# Binding an Arginine-Rich Helical Face Beside a Strand: A Minibinder for a Globin-Sensor Domain

The target was a globin-sensor domain-containing protein, and the site on it poses a mixed chemical problem. Its helices present several positively charged arginines close to a nonpolar patch, while a nearby strand offers backbone groups for hydrogen bonding. A binder must therefore supply negative charge, greasy surface and a well-placed strand edge, each in the right place. The structures and binding effects described here were all computed, not measured, and any of them could be wrong.

The target sequence was: MAQVIDWPGRMQELADFVGLDQDGLELIQATREVVLAHGEELTASVYDNFLEFPESRRFFTDEHGDVNEDRLTRRKHSLMRWLRGSIDFQMDEDYPIRVLAMGIVHSHPPLHRSHLGSVPARFMIGTISYIQSAVADLLRREMDDPDLAMRAAAAWNKMLMLQLDIMLAGYVNEVPNEPVAGGPQYTGPGAE

The 63-residue starting minibinder was: DDDDDDTRRYKFEVLGQEFEIEVEDDDDEPFIIYLDKGAILMAHVEDDGLTPYLLDKNGKLIF

Computed backbone of the complex, before any changes:
């Protein structure tokens, strides 16, 4: 009898364990205006930080060491979309799979950037920590009620840990030593 | 509201089955396709390229 991994169940089990309930989700949603008002600054600071360290900078530079501005711009836009989705956190049946995909594309990069290799898992962990700290500082500065800000920051941390758990699951997968029969055959205007 | 200029269509074949998806240029979320026996196909589009990832029923990446 075949068993299927229950990714939504895994995420829900961790949510129960860390105590992220409806009240916590409402705390995160209450931060929407504050967080989005500073969203471009926050997302830019994440990538500015990546550029300061050689091991993370290399994922955003060409062979001459020059920053690939187009890639950087697309990654900032993607991070902004991720930020909006995290504030509006909803555990539908596909969401854990989208989070898993984020881990997989960092551990097994798409073909056009496979020469860059895997992004070390420690940078995924470090990025989540960086974002949690940045959000906590933002809420502390911008919210009138310091107790509410602290509770909202704690709820953010719980939600970020749910995502991190699934992202890291993408890093433990193996790639076969030989092609699987019937593997991808690519046709179309964007096939290059 | 005009998506004709901002969309790309991709055709690909996995395990003898042909798939076609339409993706907006600024969309980088994966297209998720649930296959038989608990397998999951995720089609990731980035920079005009499509990369399919196939997970088996145990969550192991096949390609």

In the starting model, the binder's first strand paired with the target's Gln185 and Thr187 through backbone hydrogen bonds. Acidic binder residues faced the target's Arg74, Arg75, Arg81, Arg98 and Arg113. Binder side chains including Ile32, Ile40, Met42 and Leu55 covered the nonpolar helical patch around the target's Ile97, Ala101 and Ile104. This design was the first current lead.

## Lysine 11 to threonine, phenylalanine 12 to glutamine, isoleucine 40 to arginine, isoleucine 62 to glutamate

For the binder in complex with the target, this four-substitution variant was predicted to be strongly affinity-reducing, and the starting design remained the lead. Lys11 had formed backbone hydrogen bonds with the target's Thr187, Phe12 had lain against Tyr186, Ile40 against Ile97 and Ile62 against Val180. The variant's own placement was too uncertain to read new contacts from it. One plausible reason is that positions 40 and 62 put charge beside nonpolar target residues, though the four substitutions were never separated.

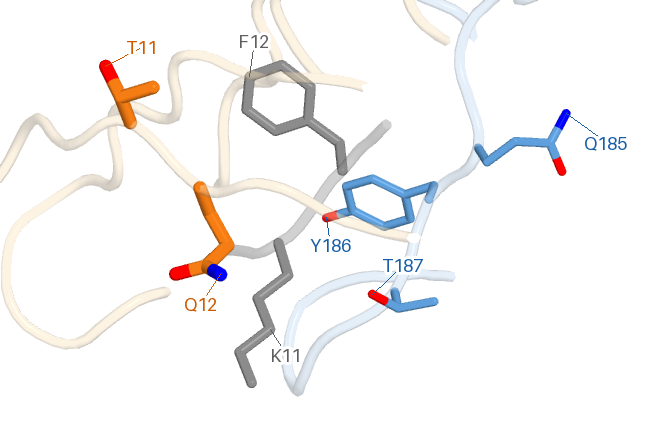
Lysine 11 to threonine and phenylalanine 12 to glutamine, with the variant laid onto the earlier design's pose near the target's Gln185, Tyr186 and Thr187; old side chains are gray, new ones orange and target residues blue. Each close-up shows one of several predicted models, with close polar atoms joined by dashes; the text counts only contacts that most of the models share.

## Tyrosine 34 to histidine, asparagine 58 to tyrosine

In silico, tyrosine 34 to histidine with asparagine 58 to tyrosine should raise affinity for the target, and the pair became the current lead. On strand 3, His34 kept the hydrogen bond to the target's Asp94 and added contact with Glu93. In the loop near the C-terminus, Asn58 had only grazed Gln3 and Ile5, whereas Tyr58 lay against Ala2, Gln3 and Val4. The larger aromatic side chain probably covered more of the target's N-terminal segment, but the gain belongs to the pair.

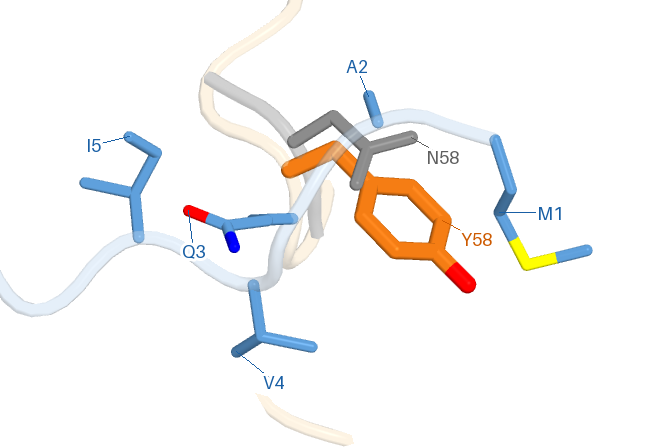
Asparagine 58 to tyrosine, beside the target's N-terminal residues Met1 to Ile5.

## Arginine 9 to tryptophan, leucine 61 to tryptophan

Carrying both tryptophans, the binder was probably a much weaker one than the current lead, which stayed in place. Arg9, on strand 1, had made only slight contact with the target's Pro189. Leu61 had been far more engaged, touching Ile104, His108, Asn173 and Val175, with a backbone hydrogen bond to Asn173. No dependable pose emerged for the variant. Tryptophan's bulk may have been too much for the space leucine had filled, but the model did not show this directly.

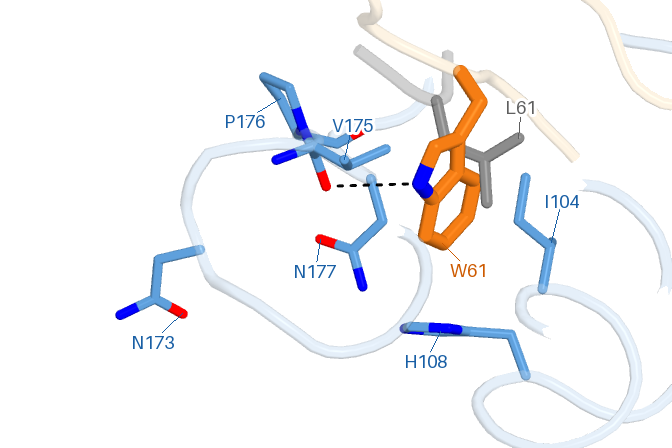
Leucine 61 to tryptophan, with the target's Ile104, His108, Asn173 and Val175 among the neighbors.

## Lysine 11 to arginine

For the binder in complex with the target, lysine 11 to arginine was a predicted affinity-neutral change, and the lead was kept. In this lead's model, Lys11 only grazed the target's Tyr186 and Gly188, while Arg11 formed backbone hydrogen bonds with Thr187. Lysine had made those same bonds in the starting model, so they did not depend on arginine. Elsewhere, the salt bridge from the binder's Asp28 to Arg75 was lost. Both side chains at position 11 are positively charged, which may be why so little changed.

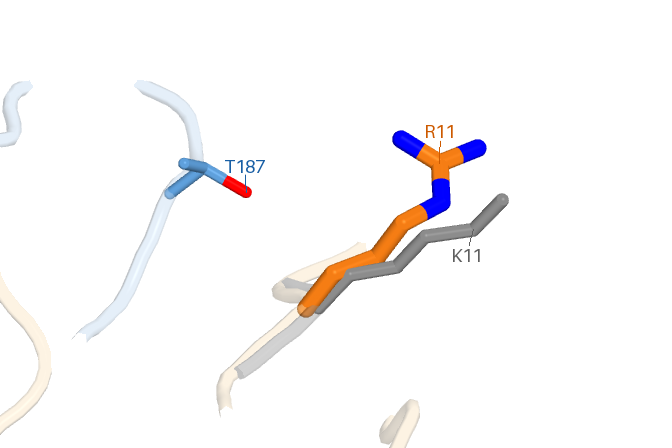
Lysine 11 to arginine, near the target's Thr187.

## Glutamate 13 to tryptophan, proline 30 to phenylalanine, isoleucine 32 to tyrosine, lysine 57 to leucine

In silico, this set of four should lower affinity for the target by a large margin, so the lead was unchanged. Glu13 had paired through its backbone with the target's Gln185, and Lys57 had done the same with Ile5. On strand 3, Pro30 had covered Arg98 and Ala101, and Ile32 had touched Asp94, Ile97 and Arg98. The variant had no reliable pose. Three larger aromatic side chains arriving together may have crowded the interface, but no single one can be blamed.

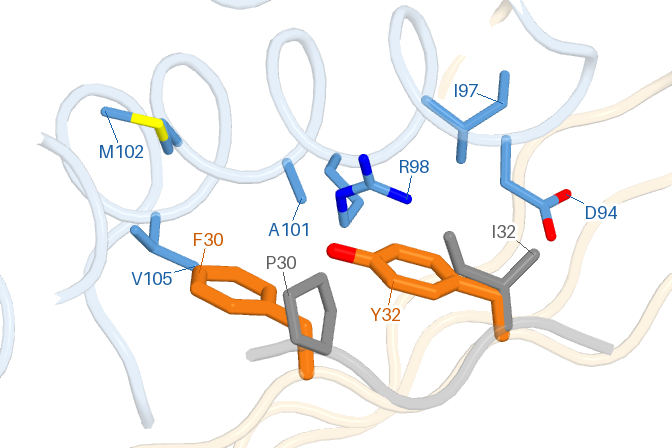
Proline 30 to phenylalanine and isoleucine 32 to tyrosine, near the target's Asp94, Ile97, Arg98 and Ala101.

## Threonine 51 to tryptophan, phenylalanine 63 to alanine

Carrying threonine 51 to tryptophan and phenylalanine 63 to alanine, the binder was probably weaker than the current lead, which was retained. On strand 5, Trp51 kept contact with the target's Pro110 and added Leu111 and His112. At the C-terminus, Ala63 lost Phe63's contacts with Gly183 and Pro184. Backbone hydrogen bonds from the binder's Glu13 and Leu15 to Gln185 and Gly182 also disappeared. Alanine was probably too small to replace the phenylalanine surface, although the pair was not separated.

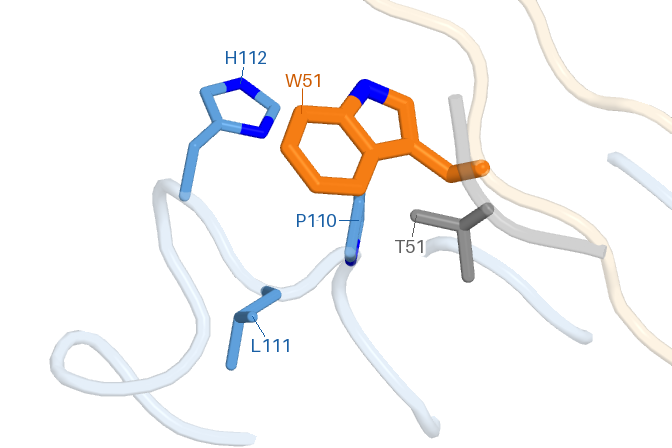
Threonine 51 to tryptophan, beside the target's Pro110, Leu111 and His112.

## Isoleucine 62 to leucine

For the binder in complex with the target, isoleucine 62 to leucine was a predicted affinity-neutral change, and the lead stood. Ile62, in the C-terminal loop, had rested on the target's Val180, while Leu62 made no steady contact. The model also lost Glu13's backbone pairing with Gln185, Asp28's salt bridge with Arg75 and Leu50's contact with Tyr186. Those losses would suggest harm, so the contacts do not explain the neutral result.

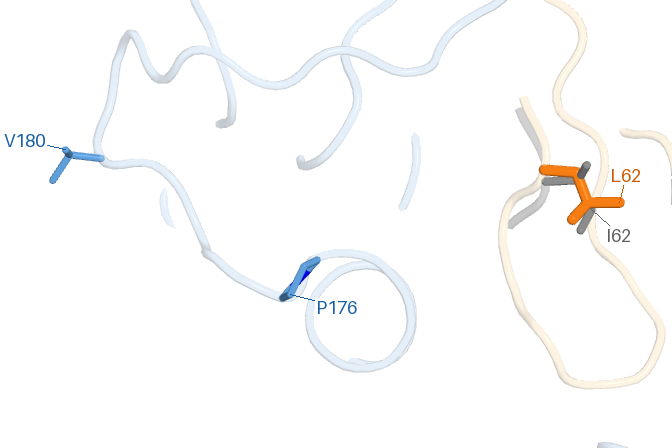
Isoleucine 62 to leucine, near the target's Pro176 and Val180.

## Proline 52 to valine

In silico, proline 52 to valine should raise affinity for the target, and this single substitution was carried forward into a new lead. On strand 5, Pro52 had touched the target's Pro184. Val52 kept that contact, reached Tyr186 as well, and formed a backbone hydrogen bond to Tyr186. The binder's Met42 also gained contact with Ile104. The added contact with Tyr186 is a likely source of the improvement.

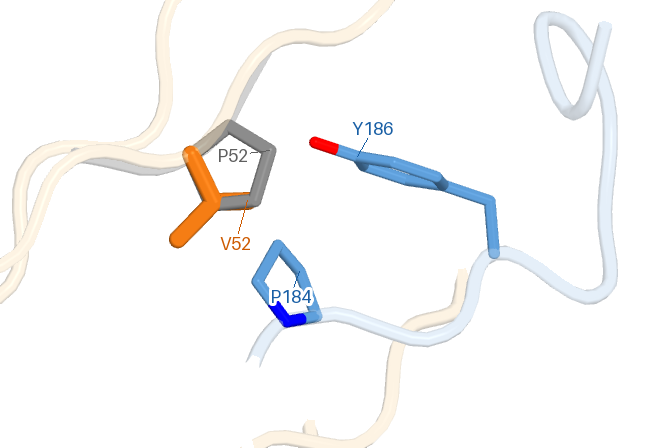
Proline 52 to valine, beside the target's Pro184 and Tyr186.

## Lysine 11 to arginine, glutamate 18 to lysine

Carrying lysine 11 to arginine and glutamate 18 to lysine, the binder was probably no different from the current lead, which was kept. Arg11 preserved the backbone hydrogen bond with the target's Thr187 and added side-chain contact there. Position 18, on strand 2, had no steady target contact before or after the substitution. That lack of contact probably made its reversal of charge matter little.

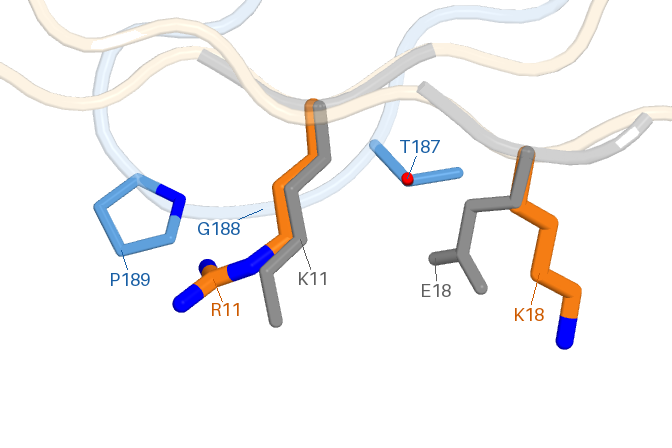
Lysine 11 to arginine and glutamate 18 to lysine, with the target's Thr187, Gly188 and Pro189.

## Histidine 44 to tyrosine

For the binder in complex with the target, histidine 44 to tyrosine was a predicted affinity-neutral change, so the lead did not move. His44, on strand 4, had lain against the target's Val105. Tyr44 kept this contact and added Pro110. Both side chains are aromatic and can cover a nonpolar surface, which may be why the exchange made little difference.

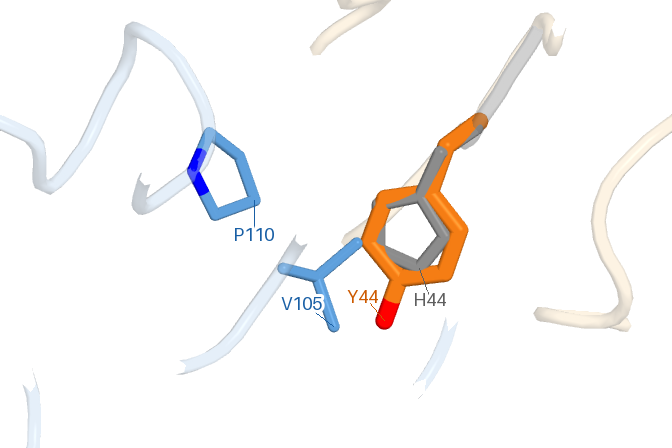
Histidine 44 to tyrosine, near the target's Val105 and Pro110.

## Phenylalanine 12 to leucine, glutamate 29 to serine, leucine 61 to arginine, phenylalanine 63 to leucine

In silico, this four-substitution variant should lower affinity for the target substantially, and the lead remained. Phe12 had covered the target's Tyr186, Glu29 had lain near Arg98, Leu61 had sat among Ile104, His108 and Asn173, and Phe63 had touched Val180, Gly183 and Pro184. The variant's placement could not be trusted. Placing arginine's charge beside Ile104 may have been costly, but the other three substitutions could have contributed.

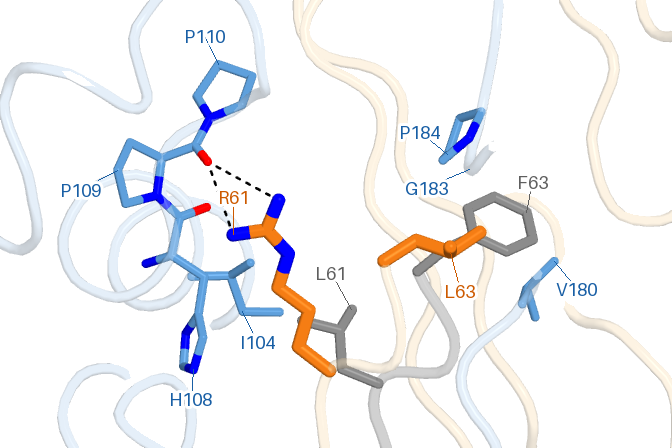
Leucine 61 to arginine and phenylalanine 63 to leucine, near the target's Ile104, His108, Val180, Gly183 and Pro184.

## Proline 30 to leucine, methionine 42 to leucine, glycine 49 to lysine, isoleucine 62 to leucine

Carrying these four substitutions, the binder was probably stronger than the current lead, and it took over that role. Leu30 kept contact with the target's Arg98 and Ala101, and Leu62 stayed on Val180. Leu42 retained Ala101 but lost Ile97 and Ile104. Gly49 had barely met Gly190, whereas Lys49 lay against His112. Around them, the binder's acidic loops exchanged partners: Asp26 now bridged to Arg74, Asp27 to Arg81 and Asp47 to Arg71. The longer side chain at position 49 may have helped, but the gain belongs to the group.

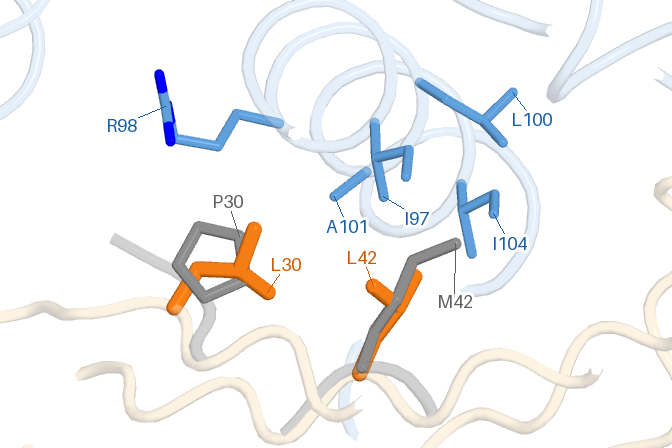
Proline 30 to leucine and methionine 42 to leucine, near the target's Ile97, Arg98, Ala101 and Ile104.

## Aspartate 27 to asparagine, isoleucine 40 to methionine, aspartate 47 to asparagine, leucine 61 to methionine

For the binder in complex with the target, this combination was predicted to be strongly affinity-reducing, and the lead was kept. Asp27 had formed a salt bridge with the target's Arg81, which Asn27 scarcely touched. Asp47 had bridged to Arg71 and Arg75, while Asn47 made only a hydrogen bond and contact with Arg74, plus contact with His112. Met40 still met Ile97, and Met61 kept its neighbors and added others. Losing two negative charges opposite arginines is the likeliest reason, though all four substitutions came together.

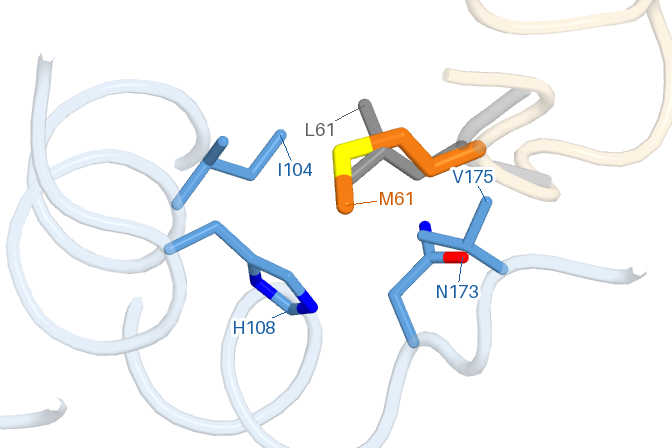
Leucine 61 to methionine, near the target's Ile104, His108, Asn173 and Val175.

## Lysine 49 to glutamate, tyrosine 53 to aspartate

In silico, lysine 49 to glutamate with tyrosine 53 to aspartate should lower affinity for the target by a large margin, leaving the lead in place. Glu49 still lay against the target's His112. Tyr53, on strand 5, had covered Ile104 and Val105, and its side chain had hydrogen-bonded to the backbone of His108. Asp53 only brushed Ile104. A small, charged side chain was probably a poor substitute for tyrosine on this nonpolar patch, though the pair was not separated.

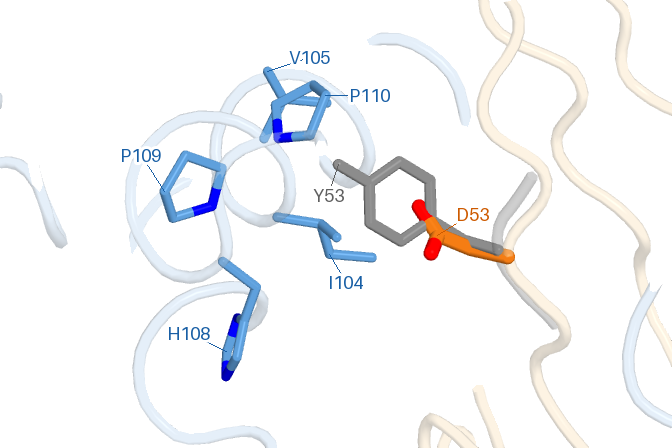
Tyrosine 53 to aspartate, near the target's Ile104, Val105 and His108.

## Aspartate 27 to glutamine, aspartate 28 to histidine, leucine 30 to histidine, aspartate 47 to asparagine

Carrying these four substitutions, the binder was probably much weaker than the current lead, which was retained. Gln27 exchanged a salt bridge with the target's Arg81 for a hydrogen bond to His77. His28 lost the salt bridge with Arg75 and kept only contact with Ser78. His30 touched Ala101 but no longer Arg98, and Asn47 kept His112 but lost its bridges to Arg71 and Arg75. Removing three acidic side chains from an arginine-rich surface is a likely cause, with the share of each unknown.

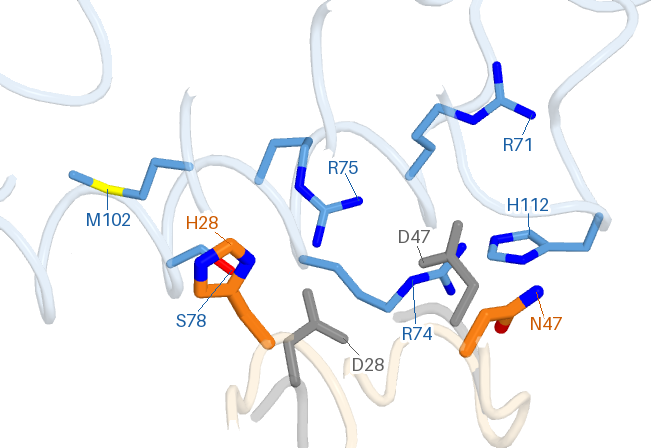
Aspartate 28 to histidine and aspartate 47 to asparagine, among the target's Arg71, Arg74, Arg75, Ser78 and His112.

## Lysine 11 to arginine in the later lead

For the binder in complex with the target, lysine 11 to arginine was again a predicted affinity-neutral change, and the lead stayed as it was. Arg11 kept the backbone hydrogen bond with the target's Thr187 but lost side-chain contact with that residue. The preserved backbone pairing and positive charge may account for the small effect.

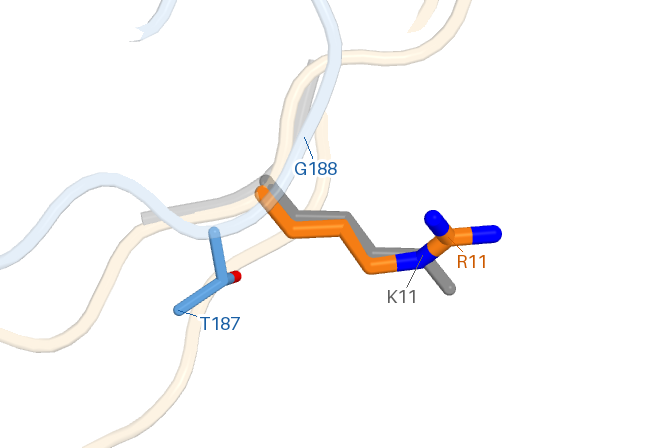
Lysine 11 to arginine, near the target's Thr187 and Gly188.

## The final design

The best design overall carried tyrosine 34 to histidine, asparagine 58 to tyrosine, proline 52 to valine, proline 30 to leucine, methionine 42 to leucine, glycine 49 to lysine and isoleucine 62 to leucine. It was predicted to bind far better than the starting design, with a confidently modeled interface.

The final binder sequence was: DDDDDDTRRYKFEVLGQEFEIEVEDDDDELFIIHLDKGAILLAHVEDDKLTVYLLDKYGKLLF

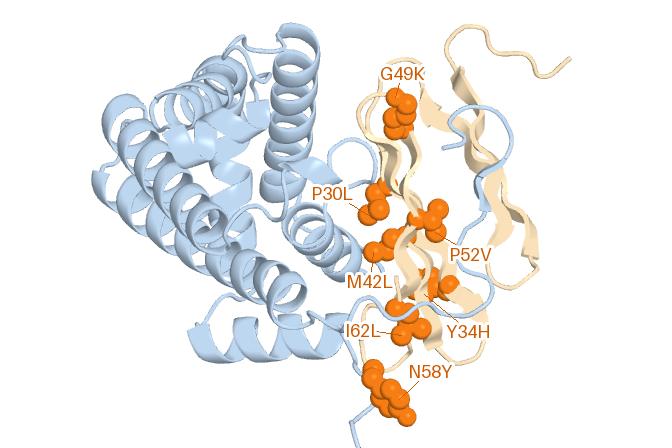
The whole final complex, with the target in pale blue, the binder in pale orange and the side chains that differ from the start as orange spheres.

## What this target wants from a binder

The predictions favored negative charge facing the target's arginines. Binder Asp26, Asp27, Asp28, Glu46, Asp47 and Asp48 supplied it in the final model, and both groups that neutralized Asp27 and Asp47 were predicted to be much weaker. Those aspartates are best kept, although neither was tested alone.

Against the target's Ile97, Ala101 and Ile104, the favored side chains were nonpolar: Leu30, Ile32, Ile40, Leu42, Leu55 and Leu61. Charge at positions 40 and 61 appeared only in groups with large predicted losses, as did the bulkier aromatics at 30, 32 and 61. Tyr53 combined nonpolar cover with a hydrogen bond and is best left alone.

Along the target's Gln185 to Thr187 strand, backbone pairing by the binder's first strand mattered more visibly than the choice of lysine or arginine at position 11. Val52 is the clearest single lesson, since it improved the prediction by itself. Tyr58 suited the target's N-terminal segment, but it was tested only alongside His34. At position 62, leucine was neutral alone, whereas glutamate appeared only in a failing group. Phe12 and Phe63 are also prudent to keep, because every variant that replaced either was predicted to be weaker, always with other substitutions present.